# Antibody Fv mutations against a bacterial cinnamoyl ester hydrolase

Target, bacterial cinnamoyl ester hydrolase: MPDDVYAACCPCRDMLDLLANKWSALALGALEDGPRRFGSLRTRLEGISPKVLTVTLRKLEEHGLVTREVFAEVPLRVEYELTPLGRDACAPLAHLRTWVESNIHRFPAAA

Starting Fv, numbered sequentially along each chain: VH: EVQLVESGGGLVQPGGSLRLSCAASGYDFGFNAINWVRQAPGKGLEWMGWIRTYTGGTIYADSVKGRFTFSLDTSKSTAYLQMNSLRAEDTAVYYCAREYGGSGLDYWGQGTLVTVSS VL: DIQMTQSPSSLSASVGDRVTITCKASQNVHKWLAWYQQKPGKAPKALIYSASTLQSGVPYRFSGSGSGTDFTLTISSLQPEDFATYYCQQYRRNRYTFGQGTKVEIK

Predicted starting complex, target first:
């Protein structure tokens, strides 16, 4: 029962909603090559506001896809990295991203 | 059923080259990583690196970086290990293992023996 | 790299014994720790992932515990087929490492 995404009560719907979010998907992809600081992620995710990035990273951390790590330095260094589960999620998202990039010319312009 | 089958092992002289294959079946090859792990006779397991099947991205252990190269043929669901400039200390059984990140290295091949000797 | 140190390197035990193997990481690996079983001449077999989750088909006499840097594999009642070498492995980051192995032998 809980494993049917078409059932209204399925908890998989909450996870699908998270992973299908543009900024969640892009943030996970930007972390594929290693940990990044907030500023680096913000630069890589062109157009994201700091508030939206903060919320995005918090949701990813709460769902076990990203780890936030604090290093005791002056100034304080904070990095975000994929968990092994987060790395798993990157595969289907990469396929989606690649398909869109390869096929964008086939879509009519938005009206 | 998930299966990984290594092949291509054999006897090779120092300085030689050899290519190993890891043929995967029973699952969707393009959604994970393939790790290479070797084991010298009487020794423990040594991680050599991985390749992500959906991007081709790689990481190599320092012991093999520069001499060994991972590659893929996704149409055949196969990973390759190209070994160059082989040394006696590369003598080992070579395993490929599927990485499904939340589950570690969950399926392993049977291994293929590489012997580097004059 | 994160170093993994197993204790003991070997042990002798009888069928029915409770066996405990420990694994210590040089850095925090959270729960991203796996255990493997390897019999002579065979490939490693996955036993446990995420420190404590049994792989499919693994008997319930195997259990794992720990987080951070200190991990334990327990076999509650050793069976004849459990005489093997056991390896821990961290997979937190991009570069993975195995412990040196623990050989479990018949007493």
């Amino acid at each position: 029962m809980p494993d049917d995404v078409y059932a209204a009560c399925c908890p998989c719907r909450d996870m699908l909603d998270l992973l299908a979010n543009k900024w969640s998907a892009l943030a996970l992809g930007a972390l594929e090559d290693g940990p990044r600081r907030f500023g680096s992620l913000r630069t890589r995710l062109e157009g994201i506001s700091p508030k939206v990035l903060t919320v995005t990273l918090r949701k990813l951390e709460e769902h076990g896809l990203v780890t936030r790590e604090v290093f005791a330095e002056v100034p304080l260094r904070v990095e975000y990295e994929l968990t092994p589960l987060g790395r798993d999620a990157c595969a289907p998202l990469a396929h989606l991203r690649t398909w869109v990039e390869s096929n964008i010319h086939r879509f009519p312009a938005a009206a | 059923e998930v299966q990984l089958v290594e092949s291509g092992g054999g006897l090779v002289q120092p300085g030689g080259s050899l290519r190993l294959s890891c043929a995967a079946s029973g699952y969707d090859f393009g959604f994970n990583a393939i790790n290479w792990v070797r084991q010298a006779p009487g020794k423990g397991l040594e991680w050599m690196g991985w390749i992500r099947t959906y991007t081709g991205g790689t990481i190599y252990a320092d012991s093999v970086k520069g001499r060994f190269t991972f590659s893929l043929d996704t149409s055949k669901s196969t990973a390759y290990l190209q070994m160059n400039s082989l040394r006696a200390e590369d003598t080992a059984v070579y395993y490929c293992a599927r990485e499904y990140g939340g589950s570690g290295l969950d399926y392993w091949g049977q291994g293929t023996l590489v012997t580097v000797s004059s | 790299d994160i170093q993994m140190t197993q204790s003991p390197s070997s042990l002798s035990a009888s069928v029915g014994d409770r066996v405990t193997i420990t694994c210590k990481a040089s850095q925090n690996v959270h729960k991203w720790l796996a255990w493997y079983q390897q019999k002579p001449g065979k490939a490693p077999k996955a036993l446990i992932y995420s420190a404590s989750t049994l792989q499919s088909g693994v008997p319930y006499r195997f259990s794992g515990s720990g987080s951070g840097t200190d991990f334990t594999l327990t076999i509650s009642s050793l069976q004849p087929e459990d005489f093997a070498t056991y390896y821990c492995q961290q997979y937190r980051r991009n570069r993975y490492t195995f412990g040196q192995g623990t050989k479990v032998e018949i007493k």

All structures and outcomes here are computed predictions, not laboratory measurements.

## 1. VH Tyr54Asn/VL His30Thr

VH Tyr54, in CDR-H2, hydrogen-bonds to target Glu32 and rests on helical Cys90, Ala91, Ala94 and His95. VL His30, in CDR-L1, grazes target Thr67. With both mutations, predicted binding gets far worse than the starting design's. No reliable pose emerges; losing the well-seated ring is a plausible but unisolated cause.

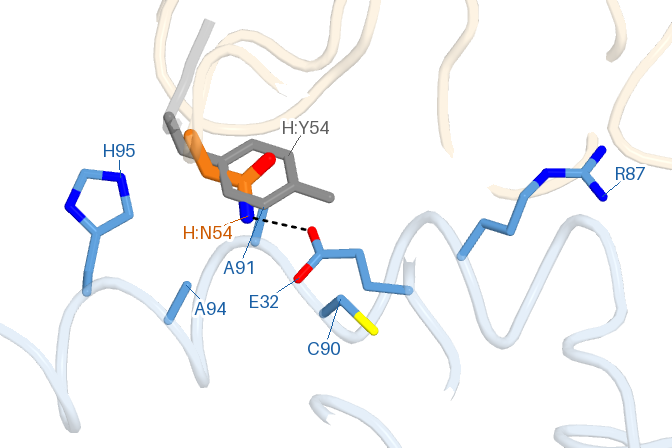
VH Tyr54Asn near target Glu32, Ala91 and His95, with the old side chain gray, the new orange and target residues blue. In every panel, a dashed line is a polar contact in that particular model; the text goes by what most predictions agree on, which may be fewer bonds.

## 2. VH Phe31Asn/Tyr54Trp

VH Phe31, in CDR-H1, lies against target Ala91, Pro92 and His95, sharing that helix with VH Tyr54. The mutant's predicted affinity is retained, and the starting design remains the current lead. VH Asn31 hydrogen-bonds to His95, while VH Trp54 keeps the Glu32 bond and most of the packing, suggesting that another large polar aromatic can serve.

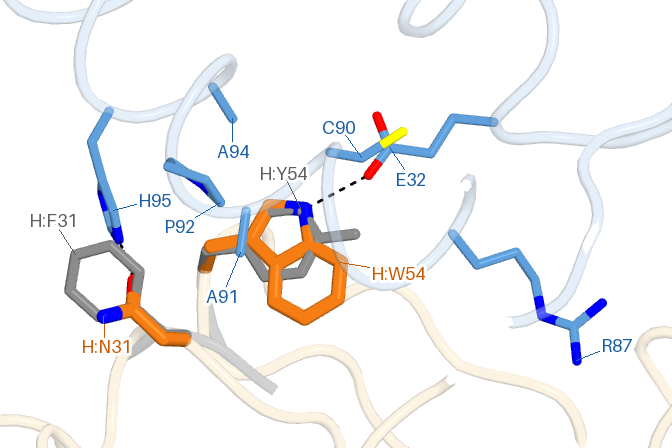
VH Phe31Asn/Tyr54Trp beside target Glu32, Ala91, Pro92 and His95.

## 3. VL His30Arg/Tyr96His

VL His30 skims target Thr67, and VL Tyr96, in CDR-L3, hydrogen-bonds to target Arg87. Assessed for binding, this mutant is predicted to be stronger and becomes the current lead. VL Arg30 packs against Thr67, while VL His96 only brushes Arg87. Salt bridges shift: VH Arg52 gains one with target Glu32, and VH Glu99 loses its link to Arg87. Arginine's reach and charge may suit this acidic strand, but neither mutation is tested alone.

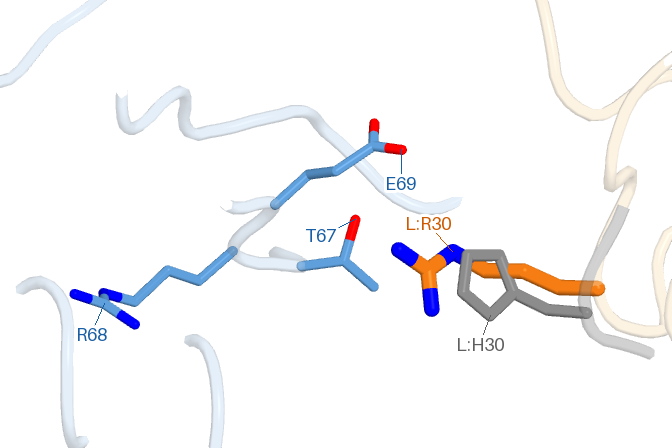
VL His30Arg beside target Thr67, Arg68 and Glu69.

## 4. VH Phe31Leu/Tyr100Asn

VH Phe31 covers target Ala91, Pro92 and His95; VH Tyr100, in CDR-H3, now just grazes target Asp88. On evaluation, the mutant is expected to bind about as strongly as the current lead, which stays. VH Leu31 reaches only Pro92, and VH Asn100 remains marginal. Neither ring seems essential, though the returning VH Glu99 bridge to target Arg87 may compensate.

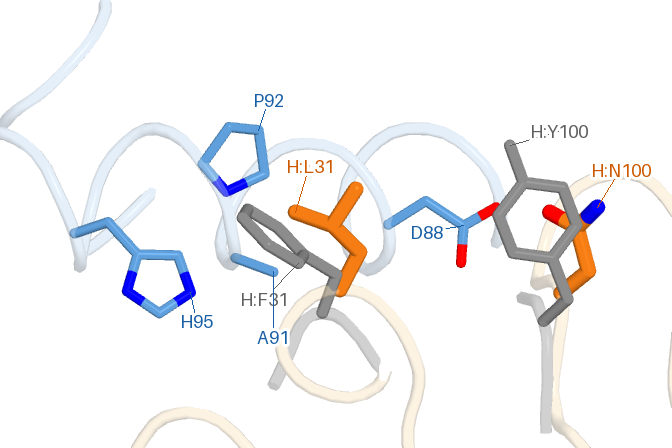
VH Phe31Leu/Tyr100Asn near target Asp88, Ala91, Pro92 and His95.

## 5. VL Tyr91Phe

VL Tyr91, in CDR-L3, leans on target Pro84 and hydrogen-bonds through its backbone to target Arg87. When Phe is introduced, modelled binding is essentially unchanged, and the mutation is not kept. The backbone bond survives while the Pro84 packing fades, so the hydroxyl appears dispensable.

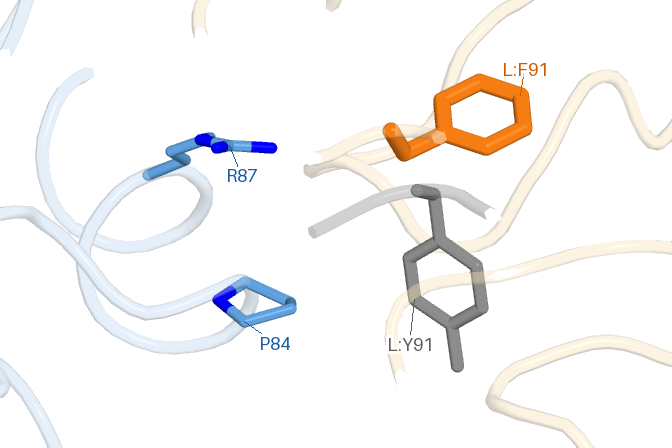
VL Tyr91Phe with target Pro84 and Arg87.

## 6. VH Tyr54Thr/VL Arg93Gln

VH Tyr54 spans target Glu32 and the Cys90–His95 stretch, while VL Arg93, in CDR-L3, pairs with target Glu81. Together, the mutations give a predicted affinity far below the current lead's. VH Thr54 contacts Ala91 and His95 but not Glu32, and VH Gly30 and Phe31 lose hold of His95. Neutral VL Gln93 cannot form the salt bridge. Both losses may contribute.

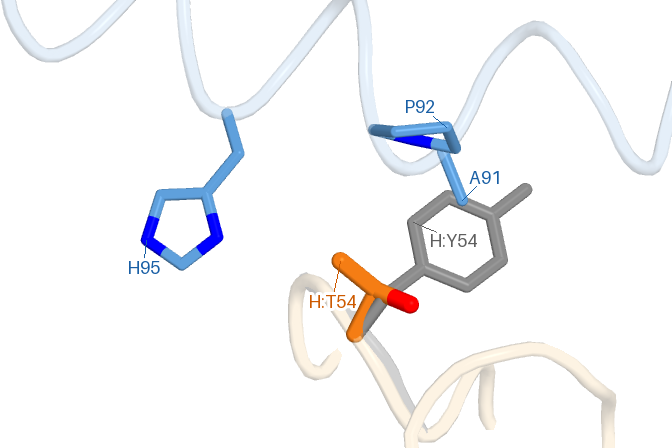
VH Tyr54Thr near target Ala91, Pro92 and His95, with the old binder laid onto the new pose.

## 7. VH Asp28Thr/VL Asn94Gln

VH Asp28, in CDR-H1, has no lasting target contact, and VL Asn94, in CDR-L3, hydrogen-bonds to the backbone of target Glu32. Here predicted binding gets better, and both mutations enter the current lead. VL Gln94 keeps that bond and also packs against target Arg87, which regains its bridge to VH Glu99. Glutamine's extra length may help, as may removing a negative charge near an acidic surface, although VH Thr28 makes no steady contact.

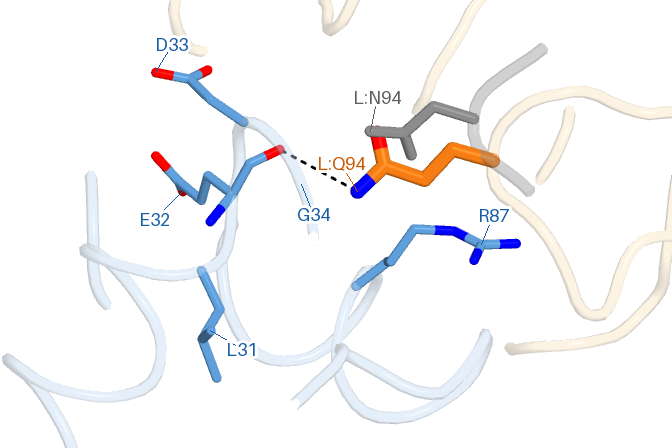
VL Asn94Gln beside target Glu32, Asp33 and Arg87.

## 8. VH Tyr54Met/Thr55Ile

VH Tyr54 sits on target Cys90, Ala91, Ala94 and His95, and neighboring VH Thr55 brushes target Glu32. Predicted affinity is greatly diminished versus the current lead. The pose moves: VH Met54 lands on target Pro92, VH Ile55 takes His95, and CDR-H1 loses its contacts there. Hydrophobicity alone apparently does not hold the loop in register.

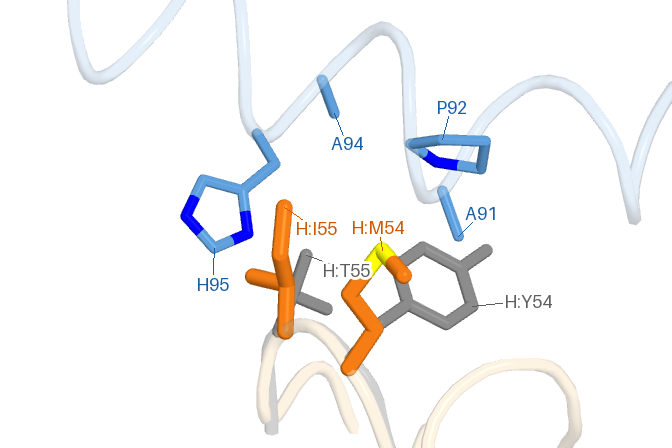
VH Tyr54Met/Thr55Ile near target Ala91, Pro92 and His95, with the old binder laid onto the new pose.

## 9. VL Arg93Ser/His96Tyr

VL Arg93 bridges target Glu69 and Glu81, while VL His96 grazes target Arg87. This mutant is modelled to bind less strongly than the current lead. VL Ser93 makes no steady contact, and the restored VL Tyr96 does not recover its hydrogen bond. VL Arg30 picks up Glu69, apparently without making up the loss.

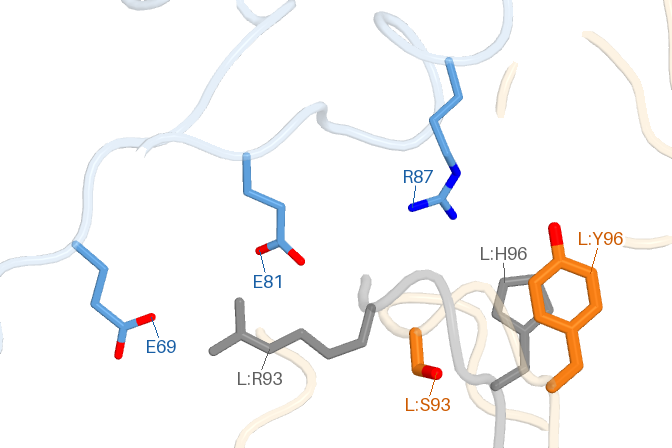
VL Arg93Ser/His96Tyr with target Glu69, Glu81 and Arg87.

## 10. VH Phe31Tyr/Tyr54Leu

VH Phe31 and Tyr54 both pack against the target helix around Ala91 and His95. Evaluated together, the mutations are predicted to bind more weakly than the current lead. The pose shifts, with VH Leu54 occupying the former Phe31 site and VH Tyr31 left without a partner. VH Arg52 also leaves target Glu32. Again, the ring at VH 54 seems to set the register.

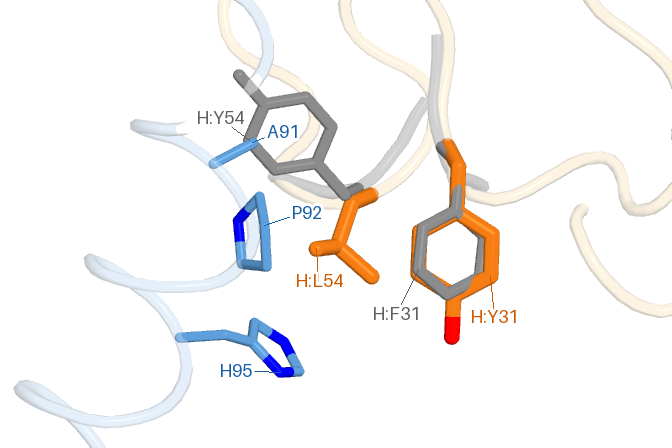
VH Phe31Tyr/Tyr54Leu near target Ala91, Pro92 and His95, with the old binder laid onto the new pose.

## 11. VH Tyr100Ile/Gly102Asn

In CDR-H3, VH Tyr100 skims target Asp88, and the VH Gly102 backbone hydrogen-bonds to it. When these mutations enter the current lead, computed binding is weakened. Both contacts persist, though the VH Glu99 bridge to target Arg87 disappears. The loop may prefer glycine's flexibility, but the contacts give no clear explanation.

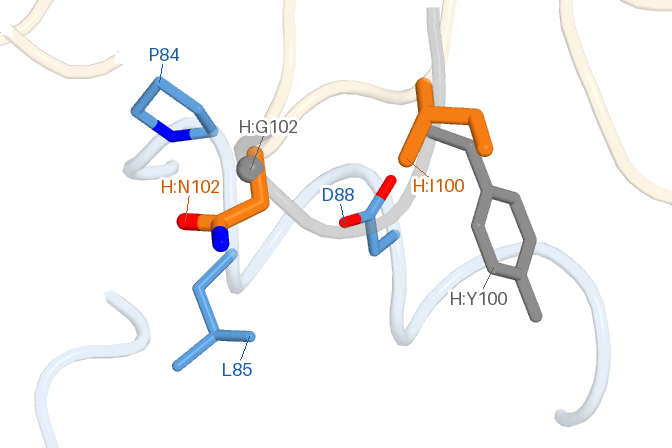
VH Tyr100Ile/Gly102Asn near target Pro84, Leu85 and Asp88.

## 12. VL Tyr91Leu/Arg92Tyr

VL Tyr91 rests on target Pro84, VL Arg92 pairs with target Glu69, and both backbones bond to target Arg87. The mutations give a predicted affinity that is severely compromised relative to the current lead. The backbone bonds hold, but the Pro84 packing and Glu69 bridge go, with VL Tyr92 settling on target Thr67. Since VL Phe91 shed that packing harmlessly, the lost charge is the likelier cause, though it is not isolated.

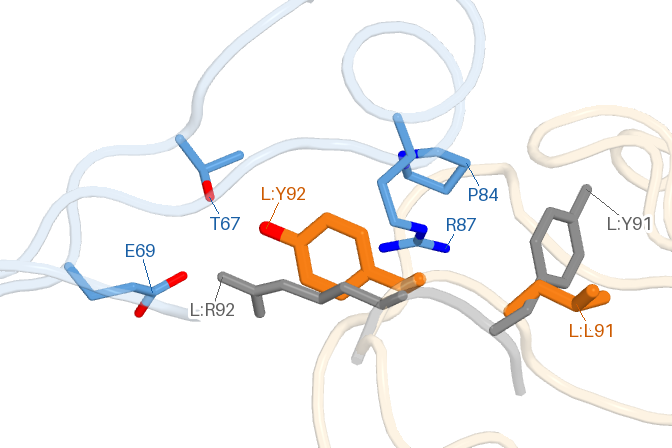
VL Tyr91Leu/Arg92Tyr with target Thr67, Glu69, Pro84 and Arg87.

## 13. VH Thr55Asn

VH Thr55, in CDR-H2, makes only glancing contact with target Glu32. With Asn here, predicted binding gets better, and the mutant becomes the current lead. VH Asn55 is just as peripheral, so contacts do not explain the gain. Asparagine often suits turns and might steady the loop.

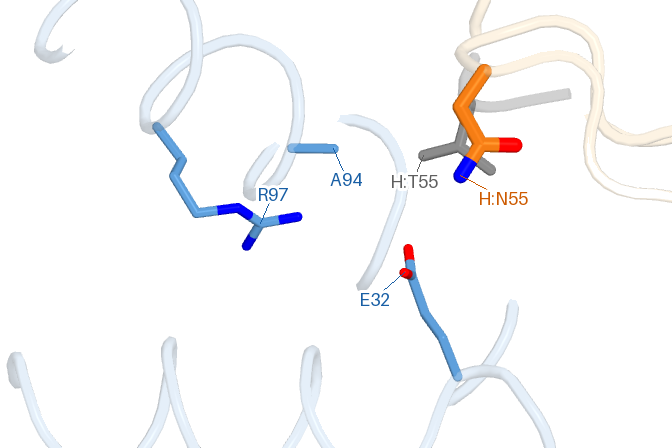
VH Thr55Asn near target Glu32, Ala94 and Arg97.

## 14. VH Tyr54Asp

VH Tyr54 hydrogen-bonds to target Glu32 and packs against it, Cys90, Ala91 and Ala94. Expected affinity is sharply diminished versus the current lead. VH Asp54 retains only the Ala91 packing and brings a negative charge close to Glu32, while VH Arg52 loses its bridge to target Asp33. Lost surface and repulsion probably compound each other.

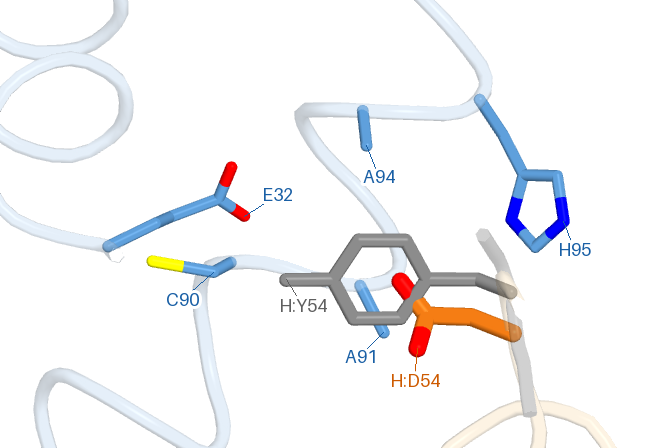
VH Tyr54Asp beside target Glu32, Cys90, Ala91 and Ala94.

## 15. VH Phe31Tyr/VL Trp32Tyr

VH Phe31 packs against target Ala91, Pro92 and His95, and VL Trp32, in CDR-L1, against target Thr83 and Pro84. This mutant is predicted to bind far less strongly than the current lead. Both tyrosines keep the same partners, so the contacts leave the drop unexplained. A smaller ring at VL 32 may cover its patch less fully.

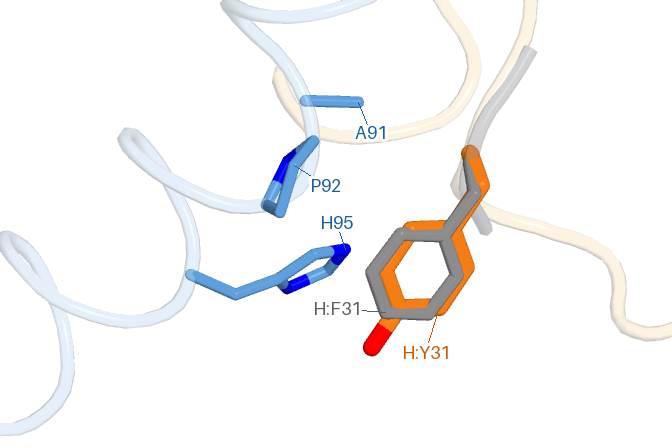
VH Phe31Tyr with target Ala91, Pro92 and His95.

## 16. VH Phe31Tyr

VH Phe31, on target Ala91, Pro92 and His95, is now mutated by itself. The mutant is computed to bind about as strongly as the current lead and is not adopted. Its packing is unchanged, which points to VL Trp32Tyr as the likely source of the previous loss.

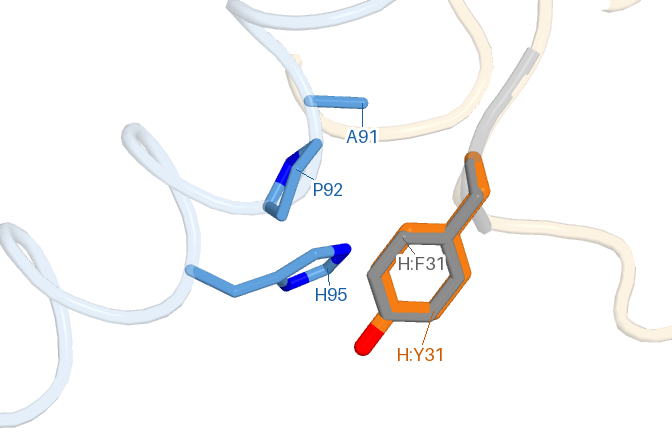
VH Phe31Tyr beside target Ala91, Pro92 and His95.

## 17. VL Arg93Ser

VL Arg93 forms salt bridges with target Glu69 and Glu81 and lies against the latter. When Ser alone is introduced into the current lead, predicted binding is weakened. VL Ser93 merely grazes target Arg87. Like the earlier Gln and Ser mutants, this suggests that the glutamates need a long, positive partner.

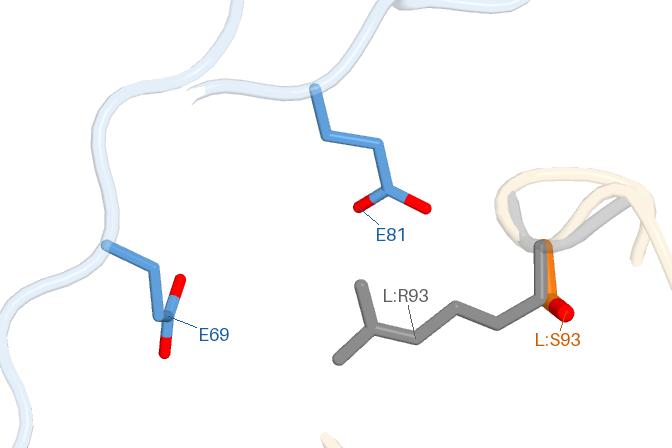
VL Arg93Ser with target Glu69 and Glu81.

## What this target wants from a binder

The best design is mutant 13, carrying VH Asp28Thr/Thr55Asn and VL His30Arg/Asn94Gln/Tyr96His. It has a confidently modelled interface and is predicted to bind far better than the start.

Final sequence: VH: EVQLVESGGGLVQPGGSLRLSCAASGYTFGFNAINWVRQAPGKGLEWMGWIRTYNGGTIYADSVKGRFTFSLDTSKSTAYLQMNSLRAEDTAVYYCAREYGGSGLDYWGQGTLVTVSS VL: DIQMTQSPSSLSASVGDRVTITCKASQNVRKWLAWYQQKPGKAPKALIYSASTLQSGVPYRFSGSGSGTDFTLTISSLQPEDFATYYCQQYRRQRHTFGQGTKVEIK

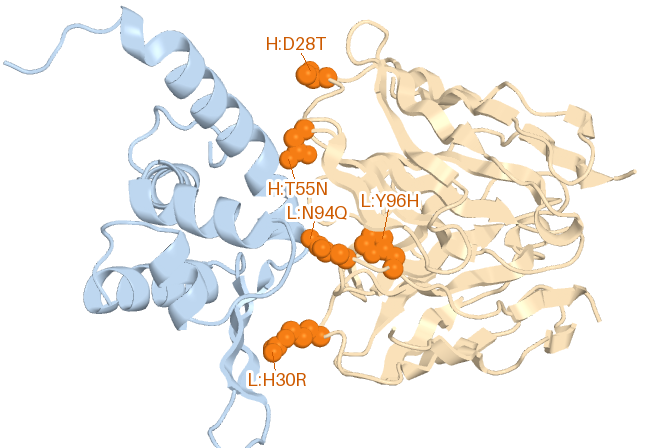
The final complex, with the target pale blue, the binder pale orange and side chains that differ from the start as orange spheres.

The predictions favor a large aromatic at VH 54, Tyr or perhaps Trp, spanning target Glu32 and the helix around Ala91. They favor Trp at VL 32 over target Thr83 and Pro84, and arginines at VL 92 and 93 facing target Glu69 and Glu81. Backbone hydrogen bonds run from VH Gly30 to target His95, VH Gly101 and Gly102 to target Asp88, and VL 91 and 92 to target Arg87. VH Arg52, never mutated, engages target Glu32 and Asp33.

The modelled gains come at the edges, with VH Asn55 and, as members of pairs, VL Arg30 on target Thr67 and VL Gln94 between target Glu32 and Arg87. VH 31 is comparatively permissive, and VL 91 accepts Phe. The predictions argue against small, aliphatic or acidic residues at VH 54, shrinking VL Trp32, and neutralizing the CDR-L3 arginines, and they suggest caution in replacing VH Gly102.